The target was lactoylglutathione lyase from Pseudoalteromonas.

Target sequence: MQVDDIRAFVPSKNYQQSQAFYKAFGFELTSVSDTLCLCESGECGFFLQDFYQPQLANNLMLQLSVLDIDEVYSQLRRLNDFNVKYSDITQKPWGKEFSLWGPAGELWQIIEFI

Starting antibody Fv, numbered sequentially along each of VH and VL: VH: EVQLVQSGAEVKKPGASVKVSCKASGYDETDYDIYWVRQAPGQGLEWIGEIDPDSDITNFNEKFKSRATLTVDTSTSTAYLELSSLRSEDTAVYYCARDSWFSYWGQGTLVTVSS VL: DIQMTQSPSSLSASVGDRVTITCKASQNIGYAVAWFQQKPGKAPKGLIYSLGPSLSGVPSRFSGSGSGTDFTLTISSLQPEDFATYYCQQLFSRTFTFGQGTKVEIK

Backbone model:
């Protein structure tokens, strides 16, 4: 089996607000339809969908591996108009990490590996 | 900064209705749902329902669906809970909260139902 | 409706104690749980959403664990300011049901 790509479908409760958040957070958004867009950073991407169920949104966990977690955390703290929550940065044996809960509740583990 | 300011305490007789207001400030109120929760004296928290202020779509706890009405006046950034056919067991502090996280809460409104 | 059953309903503990509060969901909810603290005369405050760790600005002594039907809030070293009532909440269905609460009293 040869695989070209794999992508998650991330829910939104307010699609326009979630699009604005992920764009402000540094993703490039490409519309696929009125209810679906592709969010990309470099060669990585996920789909953002105009679809909300709390059982999906509040049970989805994704990892975002970043090169400079302190810069990402600082950028996140400067964003004011979005419904997101985050933890403090913690040191682990494998690197630094913090949790980010996106606008619909979707959980991102933000990590900078050693 | 985000604030939710609720209307003052109310005393009602059984069978009456009450309308509690929740005025939002510090954010674009059309971007976030408003949730309503109550707490009877000495009791836990009970979810009542939610309203999307942009579409006016509502969802309710089945317990309240027949008696509760949720509305939003976007011109005043104010959400309303109206509860009809009041009974003594409806005596509670009523809270509004913003977003599915329940991140920001109003200060609460005491509604007392007594003869 | 998904019911959330907390235990104990109340407890007394000394400063420095490790305190655990449990919450049982009436069906499998994955990890779609939140924990709140409420002090007398105040609105509830969010502590933990889904999985530990605690939110930024919440003391790191608060942590959450569990999945499926059984969830635990842990206070690793109880402080005097932790006197409050604690609630779990399911985030799996739109009814967003709360537990009955656990009152923590400091000796």
């Amino acid at each position: 089996m040869q695989v070209d790509d794999i992508r998650a479908f991330v829910p939104s409760k307010n699609y326009q607000q979630s699009q604005a958040f992920y764009k402000a957070f540094g993703f490039e958004l490409t519309s696929v339809s009125d209810t679906l867009c592709l969010c990309e950073s470099g060669e990585c991407g996920f789909f953002l969908q105009d679809f909300y169920q709390p059982q999906l949104a509040n049970n989805l966990m994704l990892q975002l591996s970043v090169l400079d977690i302190d810069e990402v955390y600082s950028q996140l703290r400067r964003l004011n108009d979005f419904n997101v929550k985050y933890s403090d940065i913690t040191q682990k044996p494998w690197g630094k990490e913090f949790s980010l809960w996106g606008p619909a509740g979707e959980l991102w583990q933000i990590i900078e590996f050693i | 900064e985000v604030q939710l300011v609720q209307s003052g305490a109310e005393v009602k007789k059984p069978g009456a209705s009450v309308k509690v207001s929740c005025k939002a400030s510090g954010y674009d109120e059309t971007d976030y749902d408003i949730y309503w929760v109550r707490q009877a004296p000495g009791q836990g928290l009970e979810w009542i329902g939610e309203i999307d202020p942009d579409s006016d779509i509502t969802n309710f706890n089945e317990k309240f669906k027949s008696r509760a009405t949720l509305t939003v006046d976007t011109s005043t950034s104010t959400a309303y809970l109206e509860l009809s056919s009041l009974r003594s067991e409806d005596t509670a502090v009523y809270y509004c909260a913003r977003d599915s996280w329940f991140s920001y809460w109003g200060q609460g409104t005491l509604v007392t139902v007594s003869s | 409706d998904i019911q959330m059953t907390q235990s104990p309903s109340s407890l007394s503990a000394s400063v420095g104690d490790r305190v655990t509060i449990t919450c049982k969901a009436s069906q499998n909810i994955g990890y779609a749980v939140a924990w709140f603290q409420q002090k007398p005369g105040k609105a509830p405050k969010g502590l933990i959403y889904s999985l530990g760790p605690s939110l930024s600005g919440v003391p790191s002594r608060f942590s959450g664990s569990g999945s499926g039907t059984d969830f635990t809030l842990t206070i690793s070293s109880l402080q005097p300011e932790d006197f409050a009532t604690y609630y779990c909440q399911q985030l799996f269905s739109r009814t967003f049901t709360f537990g009955q609460g656990t009152k923590v009293e400091i000796k």

Every structure, gain, loss and tie described here was a computational estimate rather than a measurement.

## Variant 1: VH 32

Changing VH Tyr32 to Met likely made the antibody a looser binder than the template, at this point the starting design. The tyrosine had packed against target Gln17 and Asn83, and hydrogen-bonded to Gln17 and the backbone of Asp81 and Asn83. The variant could not be placed reliably on the target. Methionine has neither a ring nor a hydroxyl, so it probably could not serve this polar patch as tyrosine had.

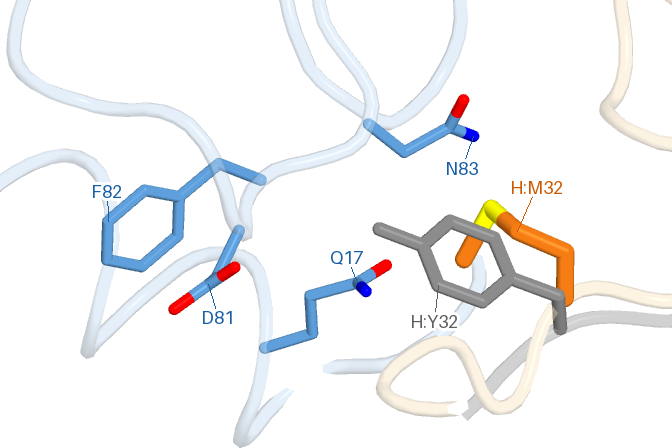
VH Tyr32 to Met beside target Gln17, Asp81, Phe82 and Asn83, with the old side chain in gray, the new one in orange and target residues in blue. Only one of the repeated predictions is pictured each time, with dashes for its possible hydrogen bonds; a bond that most other predictions lack is treated as absent in the text.

## Variant 2: VH 35, VL 51 and VL 92

When VH Tyr35 to Phe, VL Leu51 to Phe and VL Phe92 to Tyr were tested together, the predicted binding advantage went to the template. VH Tyr35 had hydrogen-bonded to target Lys13, VL Leu51 had rested against Met61 and Leu107, and VL Phe92 had met Gln55 through packing and a backbone hydrogen bond. No dependable pose emerged. Losing the hydroxyl that reached Lys13 was a plausible cost, but the substitutions could not be judged separately.

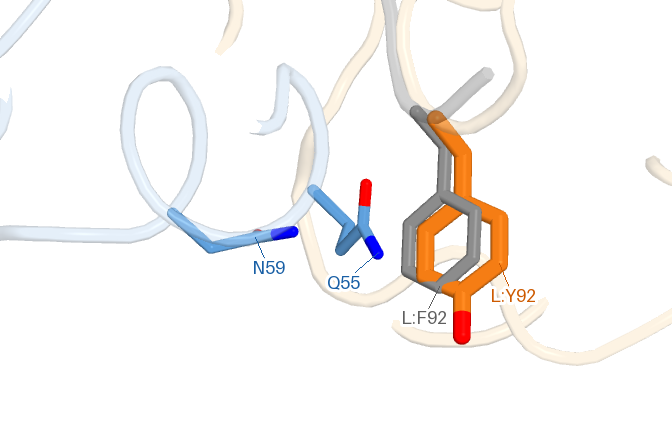
VL Phe92 to Tyr near target Gln55 and Asn59, with the variant laid onto the template's pose.

## Variant 3: VH 35 and VL 91

VH Tyr35 to Asp with VL Leu91 to Ala likely disfavored complex formation, and the variant's position on the target was uncertain. Aspartate complements a lysine in charge, but may have been too short to replace the tyrosine's bond to target Lys13. VL Leu91 had packed against target Asn58 and bonded to it through the main chain; alanine offered much less packing surface. Either change could have been responsible.

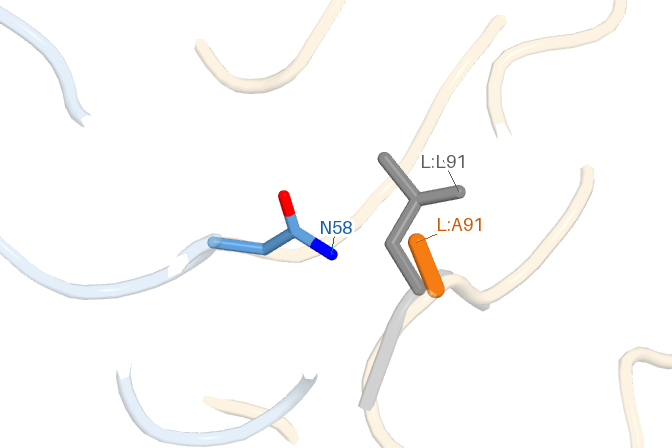
VL Leu91 to Ala beside target Asn58.

## Variant 4: VL 53

The affinity of the VL Pro53 to Val variant probably rose above the template's. Proline had lain against target Ser87, whereas valine packed against target Trp101. A branched hydrocarbon suits the broad face of an indole ring, and this contact may explain the gain, although removing proline also frees the backbone. This variant became the template.

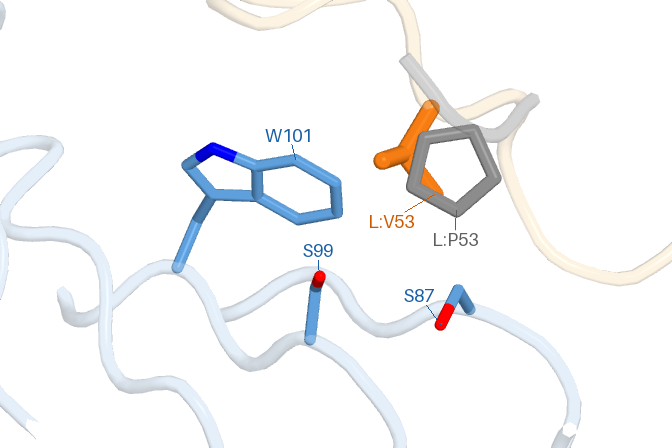
VL Pro53 to Val among target Ser87, Ser99 and Trp101.

## Variant 5: VH 33, VH 103 and VL 49

Combining VH Asp33 to Ser, VH Ser103 to Asp and VL Tyr49 to Asn likely made a far looser binder. In the template, VH Asp33 formed a salt bridge with target Lys13, VH Ser103 hydrogen-bonded to Lys85, and VL Tyr49 packed against Trp101. The variant had no trustworthy pose. It gave up a charge partner and an aromatic surface at once, and any attraction between the new aspartate and Lys85 apparently did not compensate.

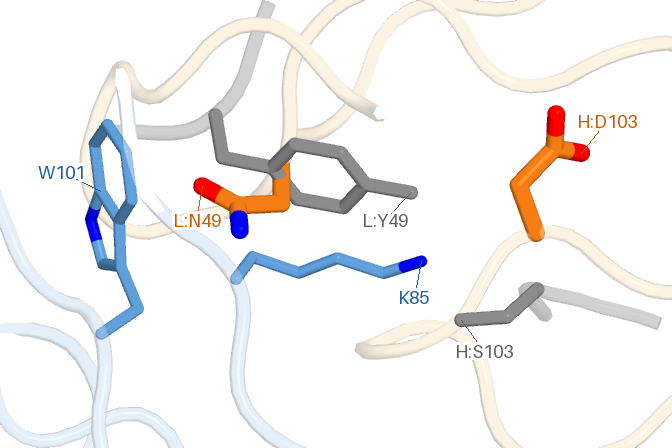
VL Tyr49 to Asn and VH Ser103 to Asp near target Lys85 and Trp101, with the variant laid onto the template's pose.

## Variant 6: VL 53

With VL Val53 to Thr, the template held the advantage in predicted binding. Threonine has nearly the shape of valine but replaces a methyl group with a hydroxyl, making this mainly a test of polarity. The complex could not be modelled with confidence, but the result suggested that target Trp101, where valine had packed, preferred a nonpolar neighbor here.

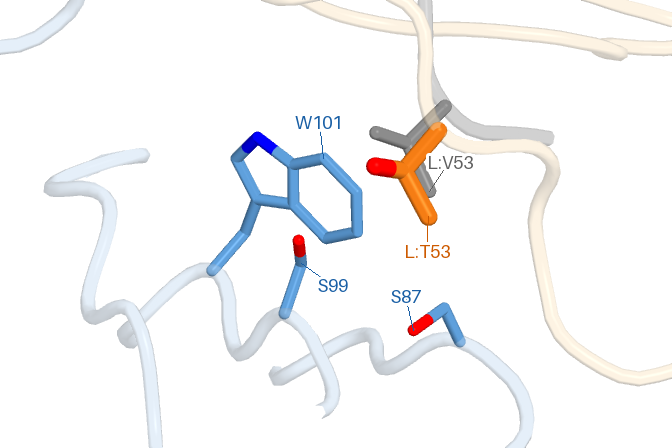
VL Val53 to Thr among target Ser87, Ser99 and Trp101.

## Variant 7: VH 50

VH Glu50 to Trp likely disfavored complex formation strongly. The glutamate had made a salt bridge with target Lys13, which VH Asp33 and Tyr35 also engaged. No reliable pose was found for the variant. Tryptophan removed a negative charge and added a bulky ring, so both lost attraction and crowding around the lysine were reasonable explanations.

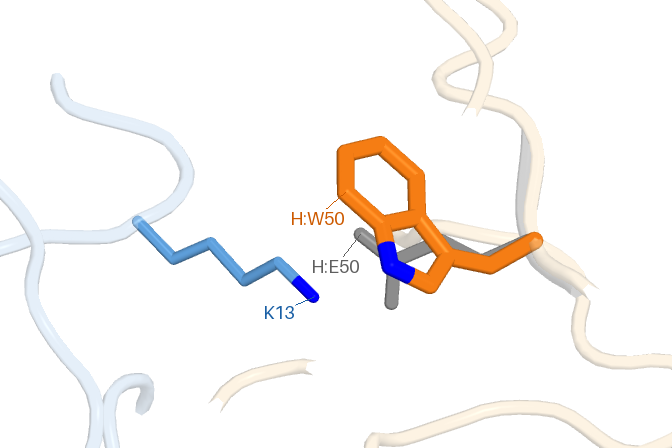
VH Glu50 to Trp near target Lys13, with the variant laid onto the template's pose.

## Variant 8: VL 91

The VL Leu91 to Gln variant probably sank below the template in affinity. Glutamine kept the main-chain hydrogen bond to target Asn58 but lost leucine's packing there. Elsewhere, target Asp81 lost its hydrogen bond and packing with VH Tyr32 and its salt bridge with VH Arg98. A polar amide seemed to suit this position less well than leucine, with effects reaching the other chain.

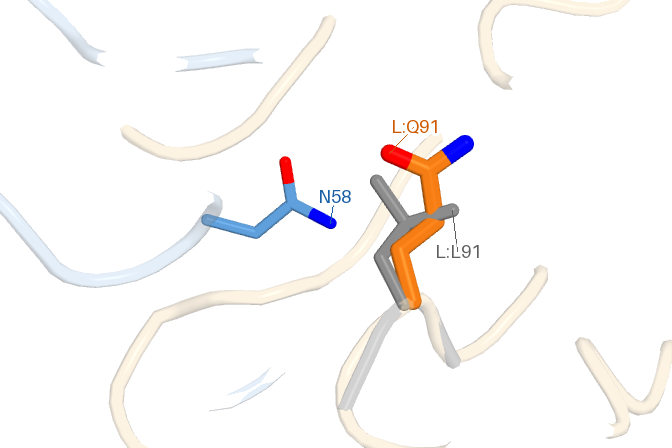
VL Leu91 to Gln beside target Asn58.

## Variant 9: VH 32, VL 54 and VL 91

Together, VH Tyr32 to Lys, VL Ser54 to Leu and VL Leu91 to Phe likely loosened binding greatly. VH Tyr32 had packed and hydrogen-bonded among target Gln17, Asp81 and Asn83, VL Ser54 had only grazed Ser87, and VL Leu91 had lain against Asn58. The new arrangement was unresolved. Single substitutions at VH 32 and VL 91 had already been unfavorable, which made both positions suspects without establishing either as the cause.

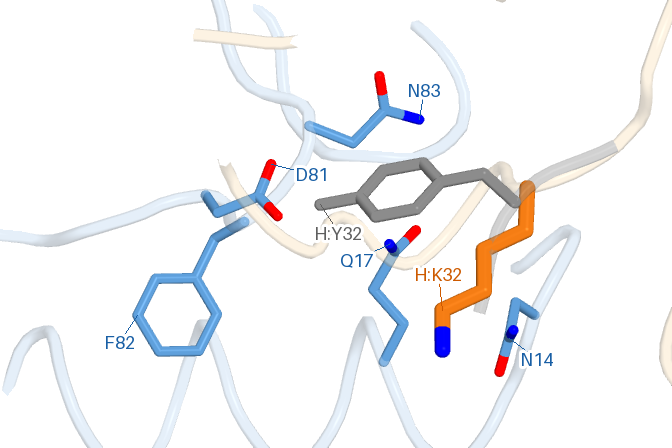
VH Tyr32 to Lys near target Asn14, Gln17, Asp81, Phe82 and Asn83, with the variant laid onto the template's pose.

## Variant 10: VH 35, VL 31 and VL 96

Against VH Tyr35 to Val, VL Tyr31 to Leu and VL Phe96 to His combined, the template had a large predicted advantage. Valine could not reproduce the hydrogen bond from VH Tyr35 to target Lys13, and histidine was a more polar partner for target Pro54 than phenylalanine. VL Tyr31 had bonded to target Asn59 through its backbone, which leucine could in principle still do. With no firm pose, the loss could not be apportioned.

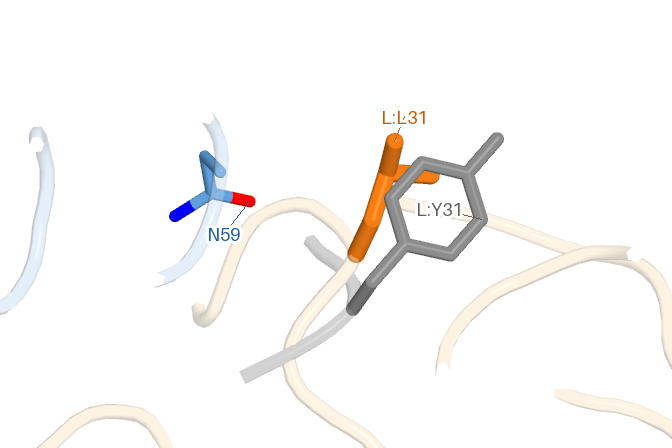
VL Tyr31 to Leu beside target Asn59.

## Variant 11: VH 31 and VH 101

VH Asp31 to Tyr with VH Trp101 to Leu likely favored complex formation. At VH 31, backbone hydrogen bonds to target Asn14 and Gln17 gave way to packing against Asn14. At VH 101, leucine still packed against target Lys85 and Trp101, but lost the tryptophan's contact with Gly105 and its bond to the Asn83 backbone.

Nearby, VH Ser100 gained a hydrogen bond to the backbone of target Pro103, VH Asp33 packed against Lys13, and VH Tyr32 traded its Asp81 contacts for a bond to the Phe82 backbone. The smaller leucine may have let its loop settle differently, though neither substitution was tested alone. Both entered the template.

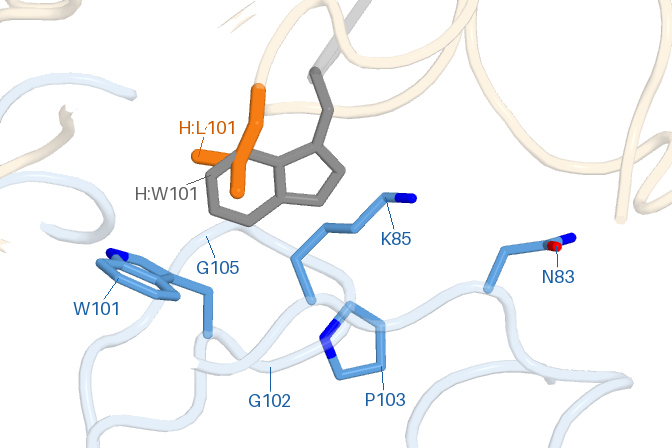
VH Trp101 to Leu among target Asn83, Lys85, Trp101, Gly102, Pro103 and Gly105.

## Variant 12: VL 91

With VL Leu91 to Asn, affinity probably fell far below the template's. Leucine had retained its packing and backbone bond with target Asn58, while the variant yielded no convincing pose. Asparagine is similar in size but polar, which again pointed to a preference for a hydrophobic side chain here.

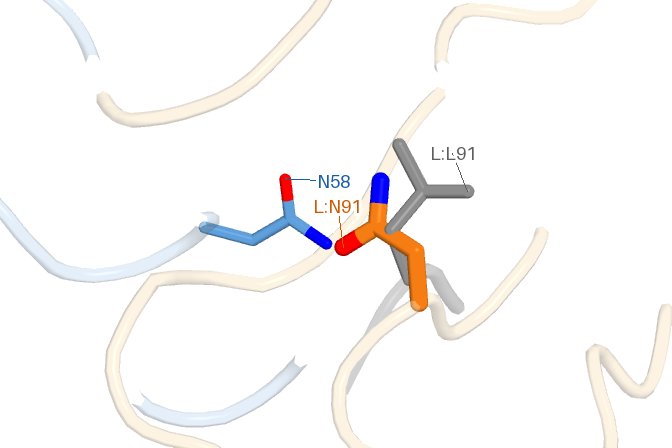
VL Leu91 to Asn beside target Asn58.

## Variant 13: VH 54

VH Asp54 to Ser likely made a looser binder than the template. The aspartate had no persistent contact with the target, and the serine merely brushed target Asn14. These contacts did not explain the decline.

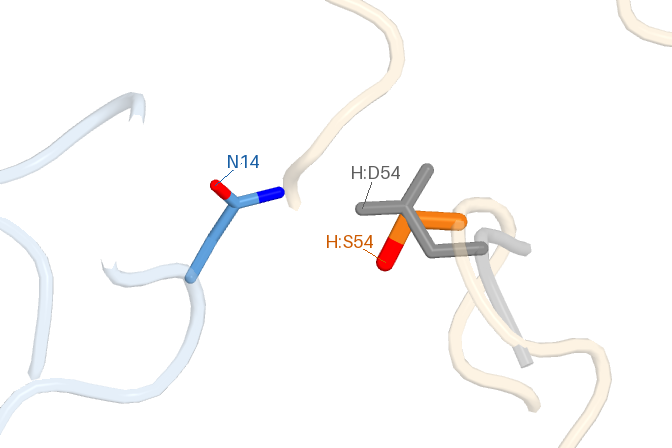
VH Asp54 to Ser near target Asn14.

## Variant 14: VH 28, VH 54 and VL 94

For VH Asp28 to Thr, VH Asp54 to Ser and VL Arg94 to Tyr together, the predicted advantage went to the variant. Neither aspartate had held a steady contact, and VH Thr28 and Ser54 only skimmed target Asp81 and Asn14, respectively. VL Tyr94 kept the arginine's packing against target Pro54 but not against Tyr52. VL Ser56 gained a hydrogen bond to target Tyr73, while VL Tyr31 stopped packing against Asn58.

Relief of charge repulsion was one possible reason: VL Arg94 had been close to target Lys13 in the starting design, and VH 28 lay near Asp81. Since VH Asp54 to Ser had been unfavorable alone, the gain probably depended on one or both of its companions. All three were carried forward.

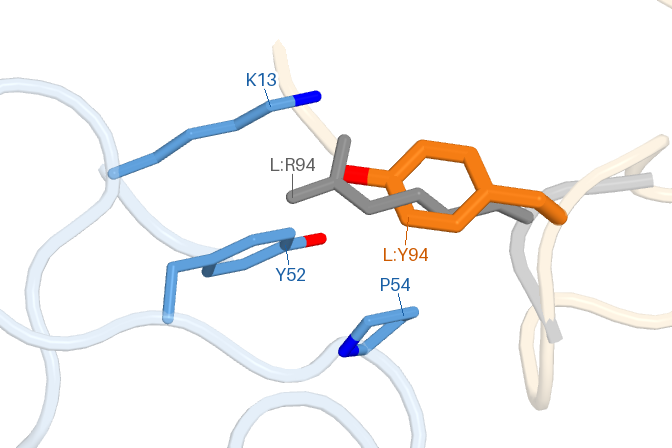
VL Arg94 to Tyr near target Lys13, Tyr52 and Pro54.

## Variant 15: VL 91

VL Leu91 to Asn, tried on the updated template, likely disfavored complex formation. Asparagine preserved both the backbone bond and the packing with target Asn58. VL Tyr31 regained its Asn58 contact, and VL Tyr94 packed against target Tyr52 and bonded to its backbone. However, VH Ser100 lost its hydrogen bonds to the backbone of target Pro103 and Gly105 and its packing against Ala104. The cost thus seemed to lie across the interface, suggesting that leucine helped both chains sit well at once.

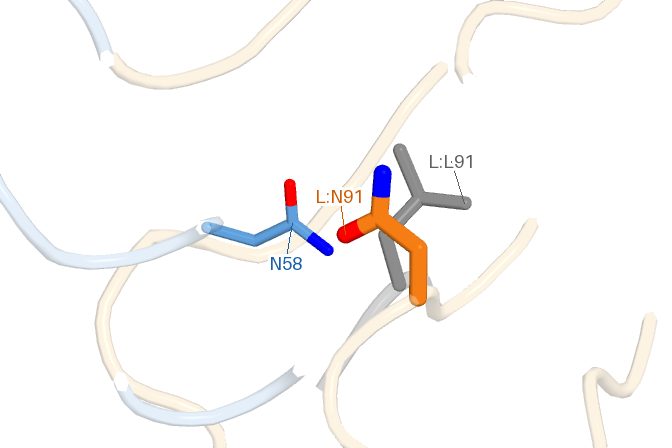
VL Leu91 to Asn beside target Asn58.

## Variant 16: VL 52

The VL Gly52 to Phe variant's affinity probably dropped well below the template's. Neither residue touched the target consistently, yet VL Ser56 lost its bond to target Tyr73 and its packing against Tyr86. VH Tyr31 also exchanged packing against target Asn14 for a backbone bond to Gln17. Glycine permits backbone angles that other residues resist, so the effect may have come through the shape of the loop.

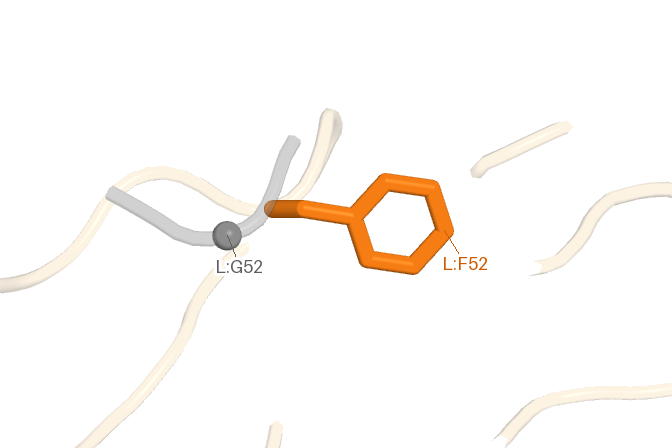
VL Gly52 to Phe, with no target residue close enough to be drawn.

## Variant 17: VL 31

VL Tyr31 to Ile likely left binding neither tighter nor looser. Isoleucine kept the main-chain bond and packing with target Asn59. It lost the tyrosine's hydrogen bonds to the backbone of target Asn59, Leu60 and Met61, along with packing against Met61 and Leu107. Those contacts may have added little net benefit, as can happen when hydrogen bonds merely replace ones to water. The template was retained.

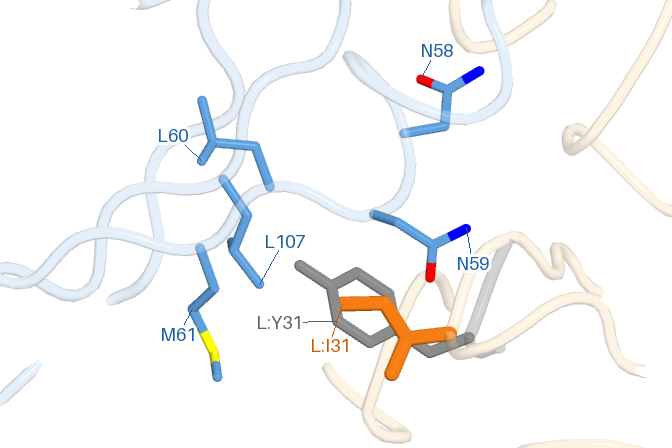
VL Tyr31 to Ile among target Asn58, Asn59, Leu60, Met61 and Leu107.

## The final design and the target's preferences

Variant 14 was the best overall, with a confidently modelled interface and far better predicted binding than the start. It carried VH Asp28 to Thr, Asp31 to Tyr, Asp54 to Ser and Trp101 to Leu, with VL Pro53 to Val and Arg94 to Tyr.

Final sequence: VH: EVQLVQSGAEVKKPGASVKVSCKASGYTETYYDIYWVRQAPGQGLEWIGEIDPSSDITNFNEKFKSRATLTVDTSTSTAYLELSSLRSEDTAVYYCARDSLFSYWGQGTLVTVSS VL: DIQMTQSPSSLSASVGDRVTITCKASQNIGYAVAWFQQKPGKAPKGLIYSLGVSLSGVPSRFSGSGSGTDFTLTISSLQPEDFATYYCQQLFSYTFTFGQGTKVEIK

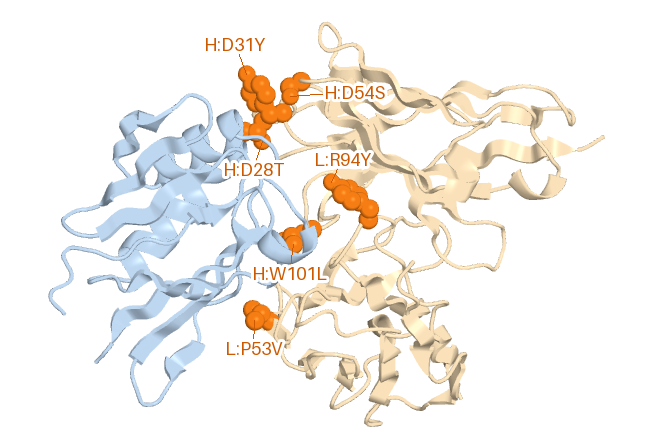
The final complex, with the target in pale blue, the antibody in pale orange and side chains that differ from the start as orange spheres.

The predictions favored acidic and hydrogen-bonding partners for target Lys13, supplied by VH Asp33, Glu50 and Tyr35, although only Glu50 was tested alone. Around target Trp101 and Lys85 they favored hydrophobic packing, most clearly valine at VL 53, alongside VL Tyr49, VL Leu55 and VH Leu101. They also favored tyrosine at VH 32 against target Gln17, and leucine at VL 91 against Asn58.

Small hydroxyl-bearing residues completed the modelled interface, with VH Ser100 at the target's Pro103 to Gly105 backbone and VL Ser56 at Tyr73, Tyr86 and Asp88. Aromatic rings at VL 92, 94 and 96 covered target Pro54 and Gln55, while VL 31 accepted either tyrosine or isoleucine beside Asn59. The predictions argued against polar side chains at VL 53 and VL 91, against trading negative charge for bulk near Lys13, and against a large residue in place of VL Gly52.